# Shaping a nanobody against SlmA

A phenylalanine set among leucines and charged residues was the landmark of this largely helical site on the nucleoid occlusion factor SlmA from Marinobacter nauticus. Every structure here was modeled, so each effect on binding is a prediction rather than a measurement.

Target sequence: MTNQKPSRRESILQALVELLQSDPGARITTAGLAKTVGVTEAALYRHFPSKRKMFEALIEFAEEAVFSRCQVILQEQEDVRVRLQQLSHLVLVFAERNPGLCCVLTGDALMGEDESLRKRASQFFERLETQIRQALKEGEIRQGLRPRTTAARGADFVMVFVEGRIQRFVRSSFLRLPTSDFDEAWGLVSEAVWG

Starting nanobody: QVQLVESGGGMVQPGGSLRLSCAASGFTFDLYWMSWVRRAPGKGPEWVSTINGRGLRTSYADSVKGRFTISRDNAKNTLYLQMNSLKPEDTALYYCARHRLLVIFDEFDHWGQGTQVTVSS

Modelled complex:
Amino acid sequence: MTNQKPSRRESILQALVELLQSDPGARITTAGLAKTVGVTEAALYRHFPSKRKMFEALIEFAEEAVFSRCQVILQEQEDVRVRLQQLSHLVLVFAERNPGLCCVLTGDALMGEDESLRKRASQFFERLETQIRQALKEGEIRQGLRPRTTAARGADFVMVFVEGRIQRFVRSSFLRLPTSDFDEAWGLVSEAVWG
Amino acid sequence: QVQLVESGGGMVQPGGSLRLSCAASGFTFDLYWMSWVRRAPGKGPEWVSTINGRGLRTSYADSVKGRFTISRDNAKNTLYLQMNSLKPEDTALYYCARHRLLVIFDEFDHWGQGTQVTVSS
């Protein structure tokens, strides 16, 4: 097996998540990042004009990874209960495999950074919530499977579960796995949504 | 600078056991998910087992479940694969692989040189 060399852009982003994962409370500096990558700060700036753009790229990575697969799930599964279970599981598996990125998505890594980044990170979850709400509405129309309350309130509850699992993962220094006992936990969420 | 060095392979009879080790250096070992991947003669790579950075989550290919156990010692920067009830089908070059930190799928960025396991009567 030969090891593939990542692009400079990829190396920078991987170094950023490595630093966030190893010390989530530490302030990330461009000098420290350059040292981790083994390049000059000028070389960093050739790929990213600011630290803000580096964080934005991480959030964009998460959006591409998660939402391309959300589309596959929606295309392959017609049953809304299966759709929501698979969507929720997908996000939690992605989080579990990307601990450093979770620090960005929860906002924990964004303390002291440009205020717009917290809003940008929240948009990831808002988009997921929209996908879930739409799936609940479609399940009501096509399957006659009405949430106990409303599609909007059902989606909100699913998001509390998903975001809560990710937040506990980050807060526990990655010891509380987002996917722990997922089938049993989902059973409780599903009962709350549909009965 | 990242190095992964496998050891512990050898020749064993069917039903026997072996323990593979992978010494890791040049990176912060406990941040990374690690896997064992094997390559049988004339075949492509086959995923065997994965363990997360903390050692709290493990997974196995169906072909090895119940027979193989992945583990890690983060204090010694070492990954292990305990292989029991070995079959001729387990004959392969076994590689230690490091997962990327920013991943969509199980994607590896570094591999060791491998250690040969041969199961024959």

Numbering runs sequentially along each chain and follows no antibody scheme. All mutations were in the binder, and each variant was built on the template, meaning the best design so far.

## 1. L31H+V103L+D106E

In CDR1, L31 lay against target Q21 and S22. In CDR3, the V103 backbone hydrogen-bonded to target N98, and D106 formed a salt bridge with target R97. Given these mutations, the variant was expected to bind less well than the template, though with some doubt. H31 added hydrogen bonds to target E18 and S22, and both CDR3 interactions survived. Binder Y32 lost its bond to E18, which may have offset the gains.

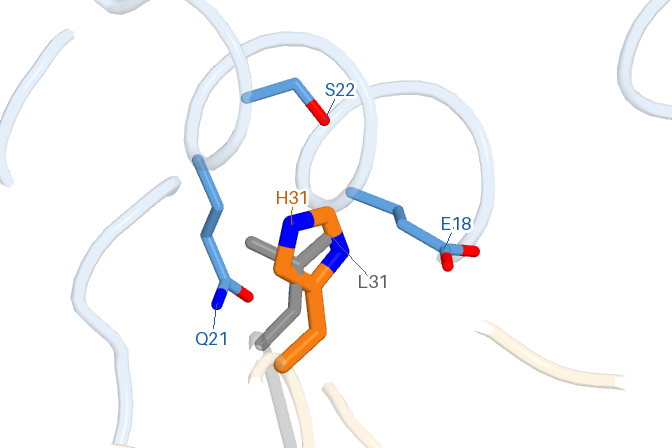
L31H beside target E18, Q21 and S22, with the old side chain gray, the new one orange and target residues blue. These views use one predicted model apiece and draw its polar contacts as dashes; the text goes by what most predictions agree on, which may be fewer bonds.

## 2. L31S

Besides touching target Q21 and S22, L31 bonded to Q21 through its backbone. Under L31S, predicted affinity went up, and this variant became the template. Serine kept only the backbone bond, while binder T28 and Y32 gained contacts with target E18. A smaller side chain probably let CDR1 settle against the helix.

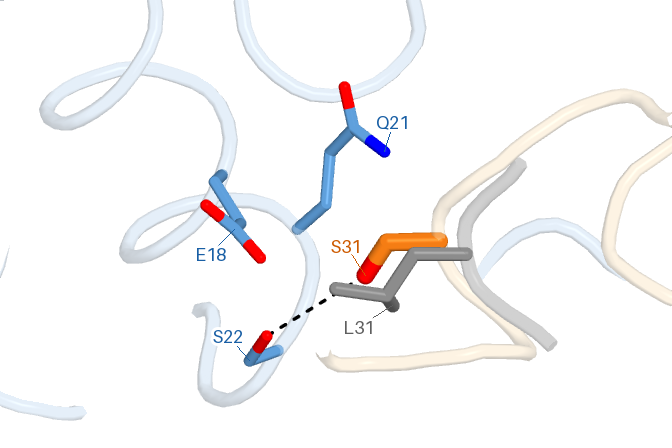
L31S with target E18, Q21 and S22.

## 3. D106N

Binder D106 paired its charge with target R97. The predicted outcome of D106N was essentially no change, and the template stayed. Asparagine hydrogen-bonded to the same arginine, as did binder H99, suggesting that neutral polar partners sufficed.

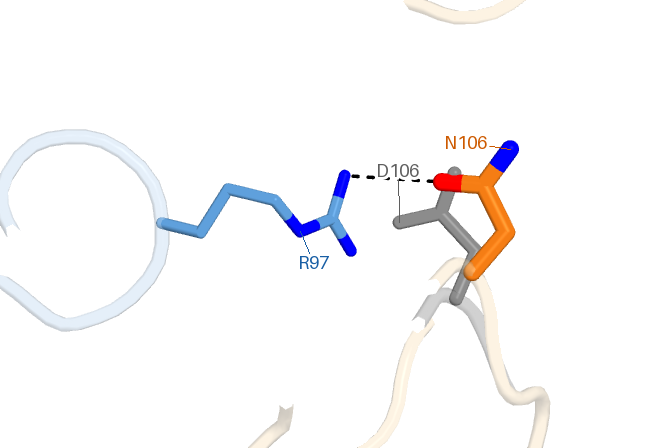
D106N with target R97.

## 4. L56F+R57S+L101G+D106W

In CDR2, L56 rested on target L175 and L177, while R57 reached target E96, L177 and T179. In CDR3, L101 covered target V17 and E18, and D106 paired with target R97. Set against the template, the variant's modeled binding was far inferior. It had no reliable placement on the target. Removing hydrophobic packing and charge pairs together was a plausible cause, but no single mutation could be blamed.

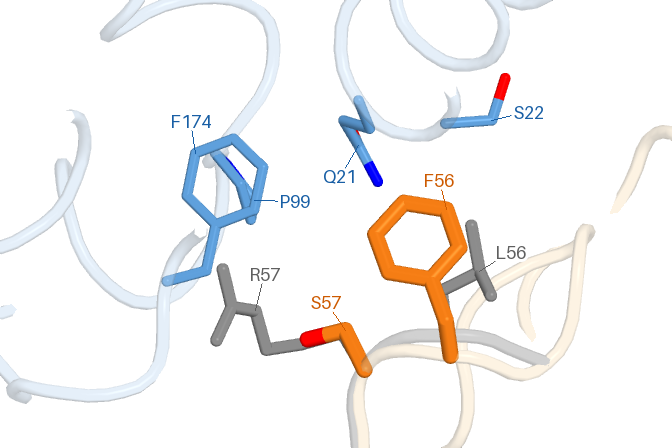
L56F and R57S near target Q21, S22, P99 and F174, with the old binder laid onto the new pose.

## 5. R100H+L102N+V103Q

Binder R100 grazed target E10 and Q14, and V103 bonded to target N98. Between them, L102 nestled among target L13, Q14, V17, L58, F61 and L101. Predicted affinity worsened sharply. The binding geometry became uncertain. A polar amide in leucine's greasy pocket was a likely culprit, although this variant did not isolate it.

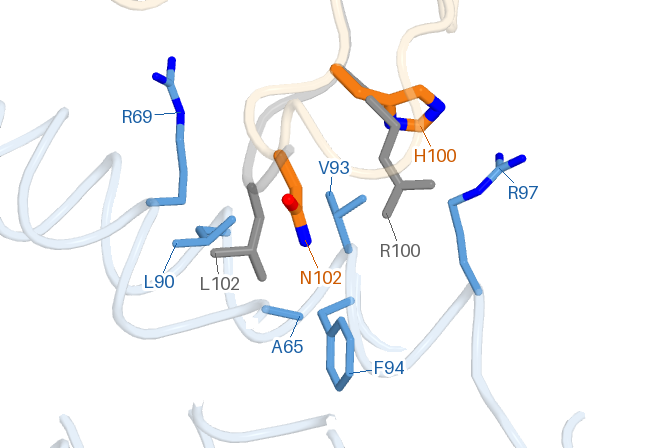
L102N and R100H near target A65, R69, F94 and R97, with the old binder laid onto the new pose.

## 6. R54N+R57Y+I104L

Binder R54 bonded to the backbone of target S173 and touched F174 and L175 beside it. R57 engaged target E96, L177 and T179, and I104 lay on target F61 and A65. Given these mutations, binding was expected to fall far short of the template's. N54 found the target F174 backbone, but Y57 lost the salt bridge and hydrogen bond, and L104 no longer reached target F61. Either loss could have contributed.

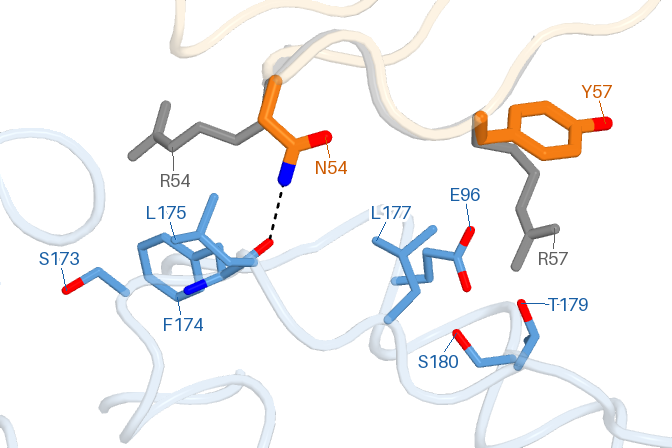
R54N and R57Y with target E96, S173, F174, L175, L177 and T179.

## 7. L102D

Binder L102 filled the pocket around target L13, V17, L58 and F61. Under L102D alone, computed affinity went down steeply. No dependable complex emerged, probably because burying a carboxylate among hydrocarbons strips away its water with little in return.

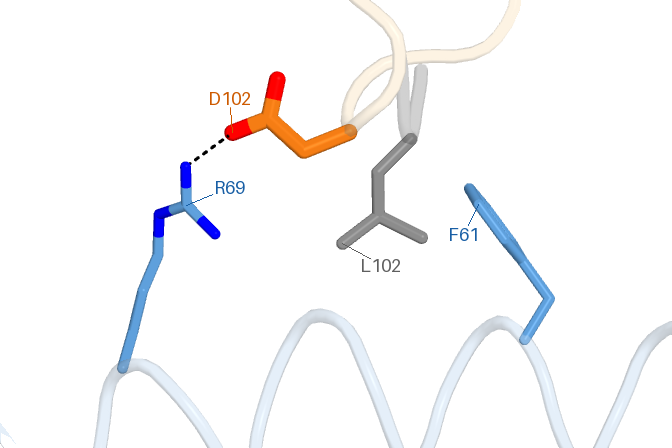
L102D near target F61 and R69, with the old binder laid onto the new pose.

## 8. W33D+R54V+R100N+V103M

In CDR1, W33 lay across target E96 and R97. R54 met target residues S173 to L175, R100 skimmed target E10 and Q14, and V103 bonded to target N98. The predicted outcome was a large loss of binding. The variant's position was too uncertain for contacts to explain why, though replacing a broad ring with an acid beside target E96 may have hurt.

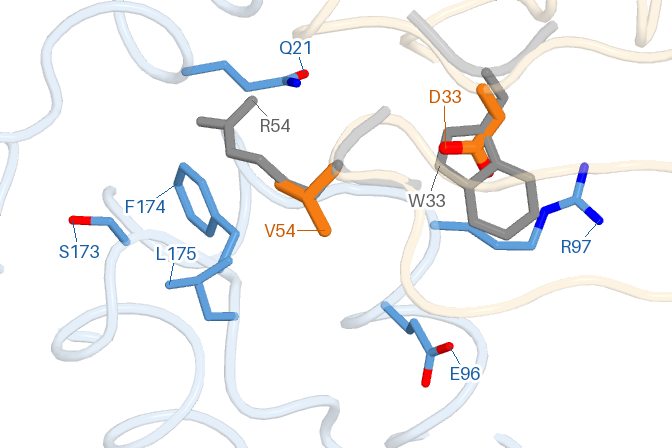
R54V and W33D with target E96, R97, S173, F174 and L175.

## 9. G53F+R57K+D106N

In CDR2, G53 had no steady partner, while binder R57 and D106 paired with target E96 and R97, respectively. Compared with the template, modeled binding was slightly superior, and all three mutations were carried forward. F53 reached target Q21, P99 and F174. K57 kept the salt bridge but lost the bond to target T179, and N106 hydrogen-bonded to target R97. The added packing may have helped, but its share was not isolated.

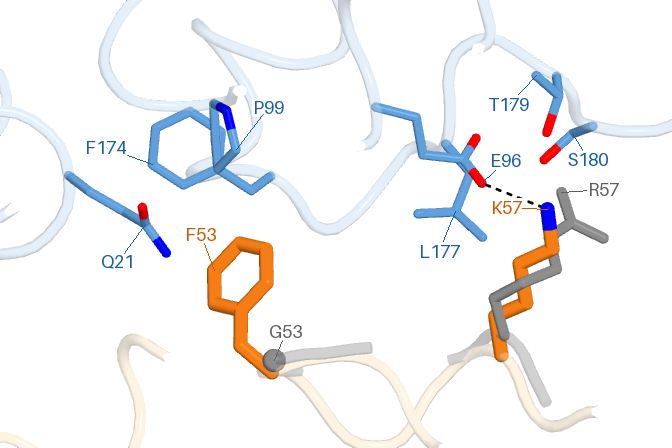
R57K and G53F with target Q21, E96, P99, F174, L177 and T179.

## 10. L102V

Binder L102 touched target L13, V17, L58 and F61. With valine there, predicted affinity worsened greatly. V102 met target Q14, V17 and F61 but missed L13 and L58. Hydrophobicity alone was apparently insufficient: the pocket also seemed to need leucine's reach.

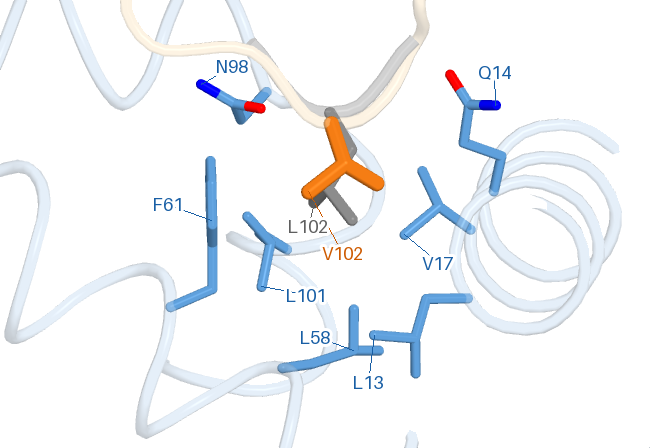
L102V with target L13, Q14, V17, L58 and F61.

## 11. S31I

Binder S31 hydrogen-bonded to target S22 and, through its backbone, to target Q21. Given S31I, the variant was expected to bind more weakly than the template. Isoleucine pressed against target E18 and Q21 but gave up the S22 bond. As with leucine, hydrophobic bulk seemed a poor match for this polar surface.

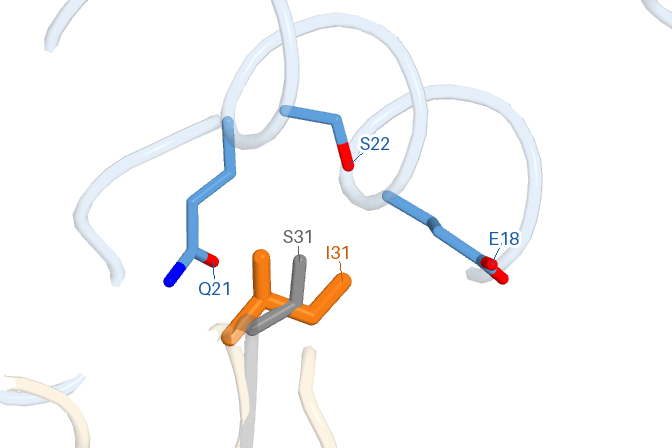
S31I with target E18, Q21 and S22.

## 12. R54N+R100K+F105D+F108Y

Binder R54 contacted target S173 and L175, and R100 brushed target E10 and Q14. In CDR3, F105 and F108 had no stable target contacts. Under these mutations, predicted affinity rose slightly, making this the template. K100 and D105 formed salt bridges with target E10 and R69, respectively. N54 bonded to the target F174 backbone, and Y108 grazed target Q4. Better charge matching was a possible reason, though the credit belonged to the set.

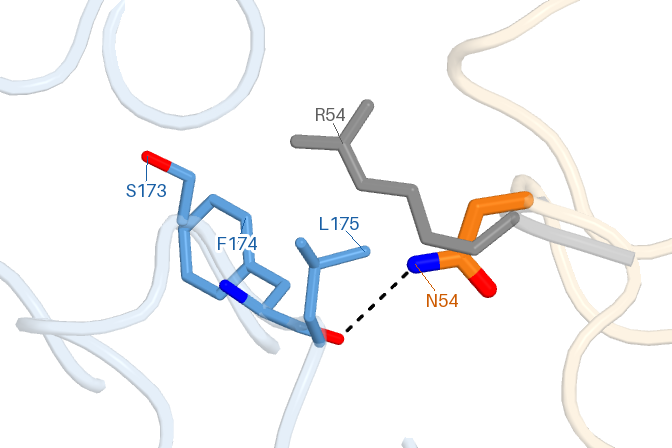
R54N with target S173, F174 and L175.

## 13. F53G

Binder F53 rested on target P99 and F174. The computed outcome of F53G was no clear change in binding, so F53 stayed. Glycine lost both contacts, while binder T28 gained some with target E18. The ring appeared dispensable in this background.

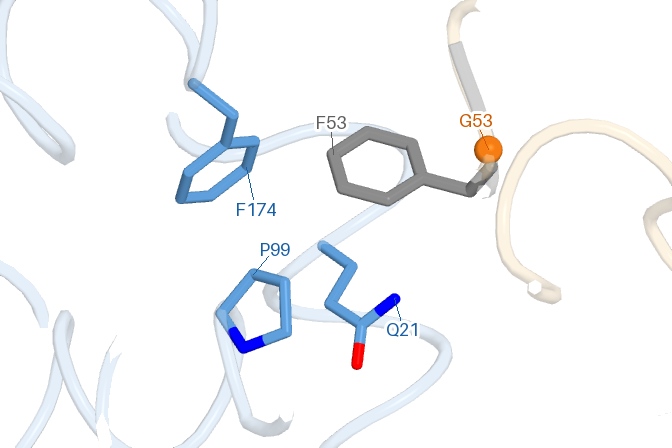
F53G with target Q21, P99 and F174.

## 14. S31T+V103G+D105P+N106D

Binder S31 bonded to target Q21 and S22, and V103 contacted target R97 and N98. D105 paired with target R69, and N106 bonded to target R97. Against the template, modeled binding was inferior. The backbone bonds at both 31 and 103 persisted, T31 touched target E18, and P105 met target V93. The mutated residues' links to target S22, R69 and R97 vanished, which together probably outweighed the new packing.

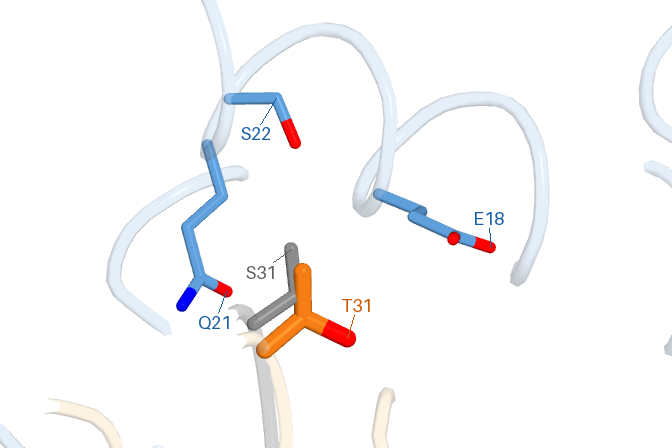
S31T with target E18, Q21 and S22.

## 15. T28K+D30L+K100F

In CDR1, T28 hydrogen-bonded to target E18 and D30 only just reached target Q21. Binder K100 paired with target E10. Predicted affinity worsened. K28 lay against target E18 without a salt bridge, L30 stayed peripheral, and F100 merely skimmed target Q4, Q14 and R97. Trading polar bonds for loose contact was the likely cost.

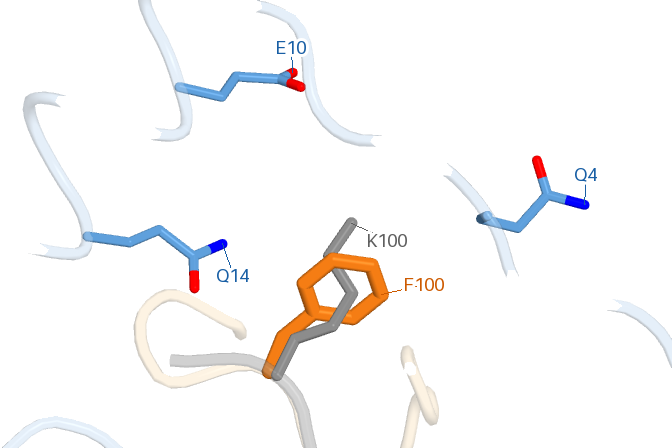
K100F with target Q4, E10 and Q14.

## 16. F53S+K100Y+Y108Q

Binder F53 covered target P99 and F174, K100 paired with target E10, and Y108 brushed target Q4. Given these mutations, binding was expected to fall well below the template's. S53 and Q108 had no lasting partners, and Y100 lay on target Q14 without the salt bridge. An aromatic at 100 again accompanied a loss, but the contacts did not fully explain its size.

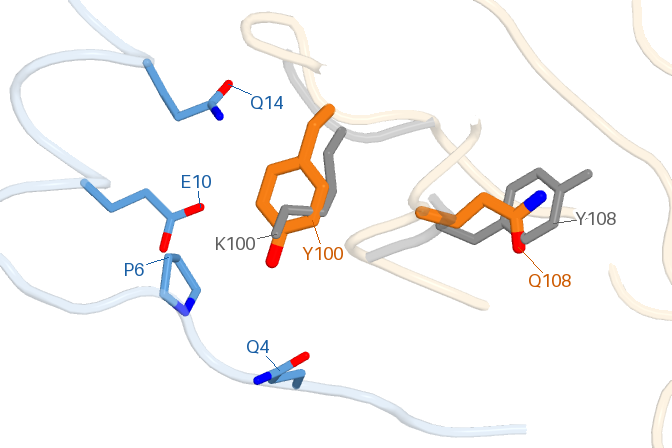
K100Y and Y108Q with target Q4, P6, E10 and Q14.

## 17. F53Q+K100R+V103T

Binder F53 touched target P99 and F174, K100 engaged target E10, and V103 met target R97 and N98. Under these mutations, predicted affinity held about steady, and the template stayed. Q53 and R100 made only glancing contacts, while T103 preserved the backbone bond. The salt bridge to target E10 thus seemed nonessential, although new packing of binder I104 on target F94 may have compensated.

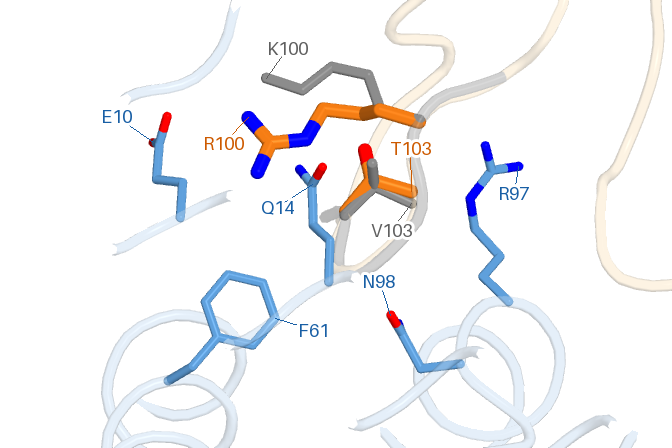
V103T and K100R with target E10, Q14, R97 and N98.

## 18. W33K

Binder W33 spread its ring over target E96 and R97. The predicted outcome of W33K was a loss of binding. Lysine gave up that packing and placed a positive charge near target R97, so repulsion probably added to the cost.

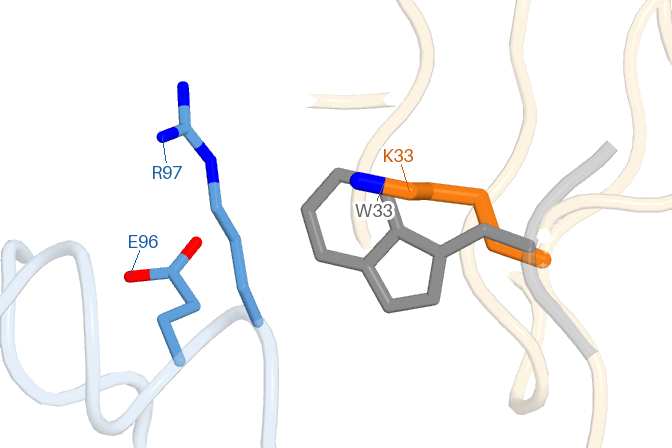
W33K with target E96 and R97.

## 19. K57R+H99Q+N106D

Binder K57 paired with target E96, while H99 and N106 in CDR3 hydrogen-bonded to target R97. Modeled binding was practically indistinguishable from the template's, so these mutations were not kept. R57 retained the salt bridge and added target L177 and T179. Q99 and D106 both engaged target R97, but binder D105 lost its bridge to target R69. Gains and losses may have balanced.

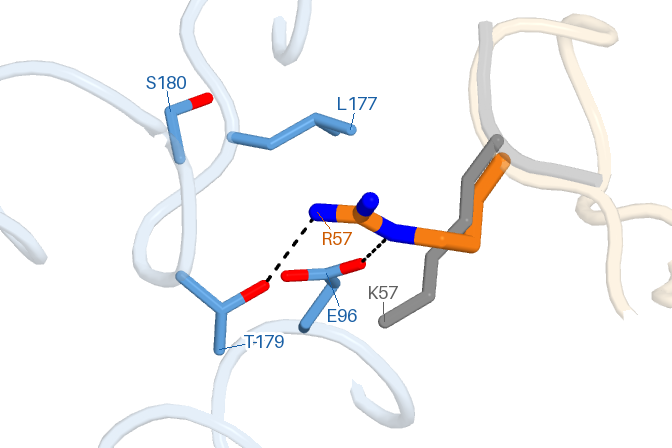
K57R with target E96, L177, T179 and S180.

## What SlmA wants from a binder

Variant 12 was the best overall, with far better predicted binding than the start. It carried L31S+G53F+R54N+R57K+R100K+F105D+D106N+F108Y.

Final sequence: QVQLVESGGGMVQPGGSLRLSCAASGFTFDSYWMSWVRRAPGKGPEWVSTINFNGLKTSYADSVKGRFTISRDNAKNTLYLQMNSLKPEDTALYYCARHKLLVIDNEYDHWGQGTQVTVSS

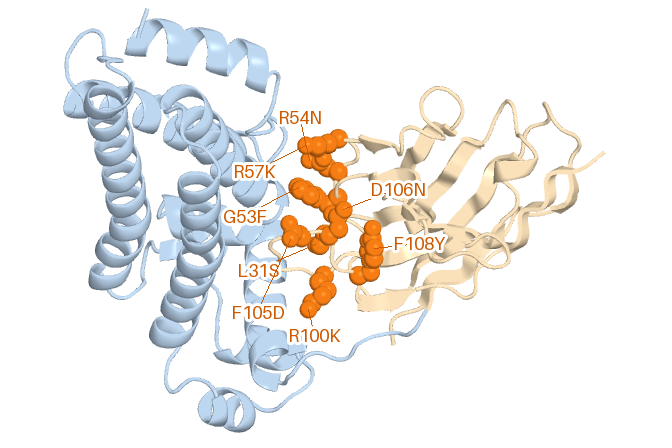
The final complex, with the target pale blue, the binder pale orange and side chains that differ from the start as orange spheres.

The predictions most clearly favored leucine at binder position 102, reaching into the pocket of target L13, V17, L58 and F61. Single mutations also supported tryptophan at 33, across target E96 and R97, and a small polar serine at 31, beside target Q21 and S22.

Combined mutations gave weaker support to lysine or arginine at binder positions 57 and 100, facing target E96 and E10. An acid at 105 could pair with target R69, though that bridge seemed optional. Binder position 106 accepted aspartate or asparagine, 53 could do without its ring, and 103 held target N98 through its backbone.

The predictions argued against a charged or shortened side chain at binder position 102, hydrophobic bulk at 31, positive charge at 33 and, less certainly, an aromatic ring at 100.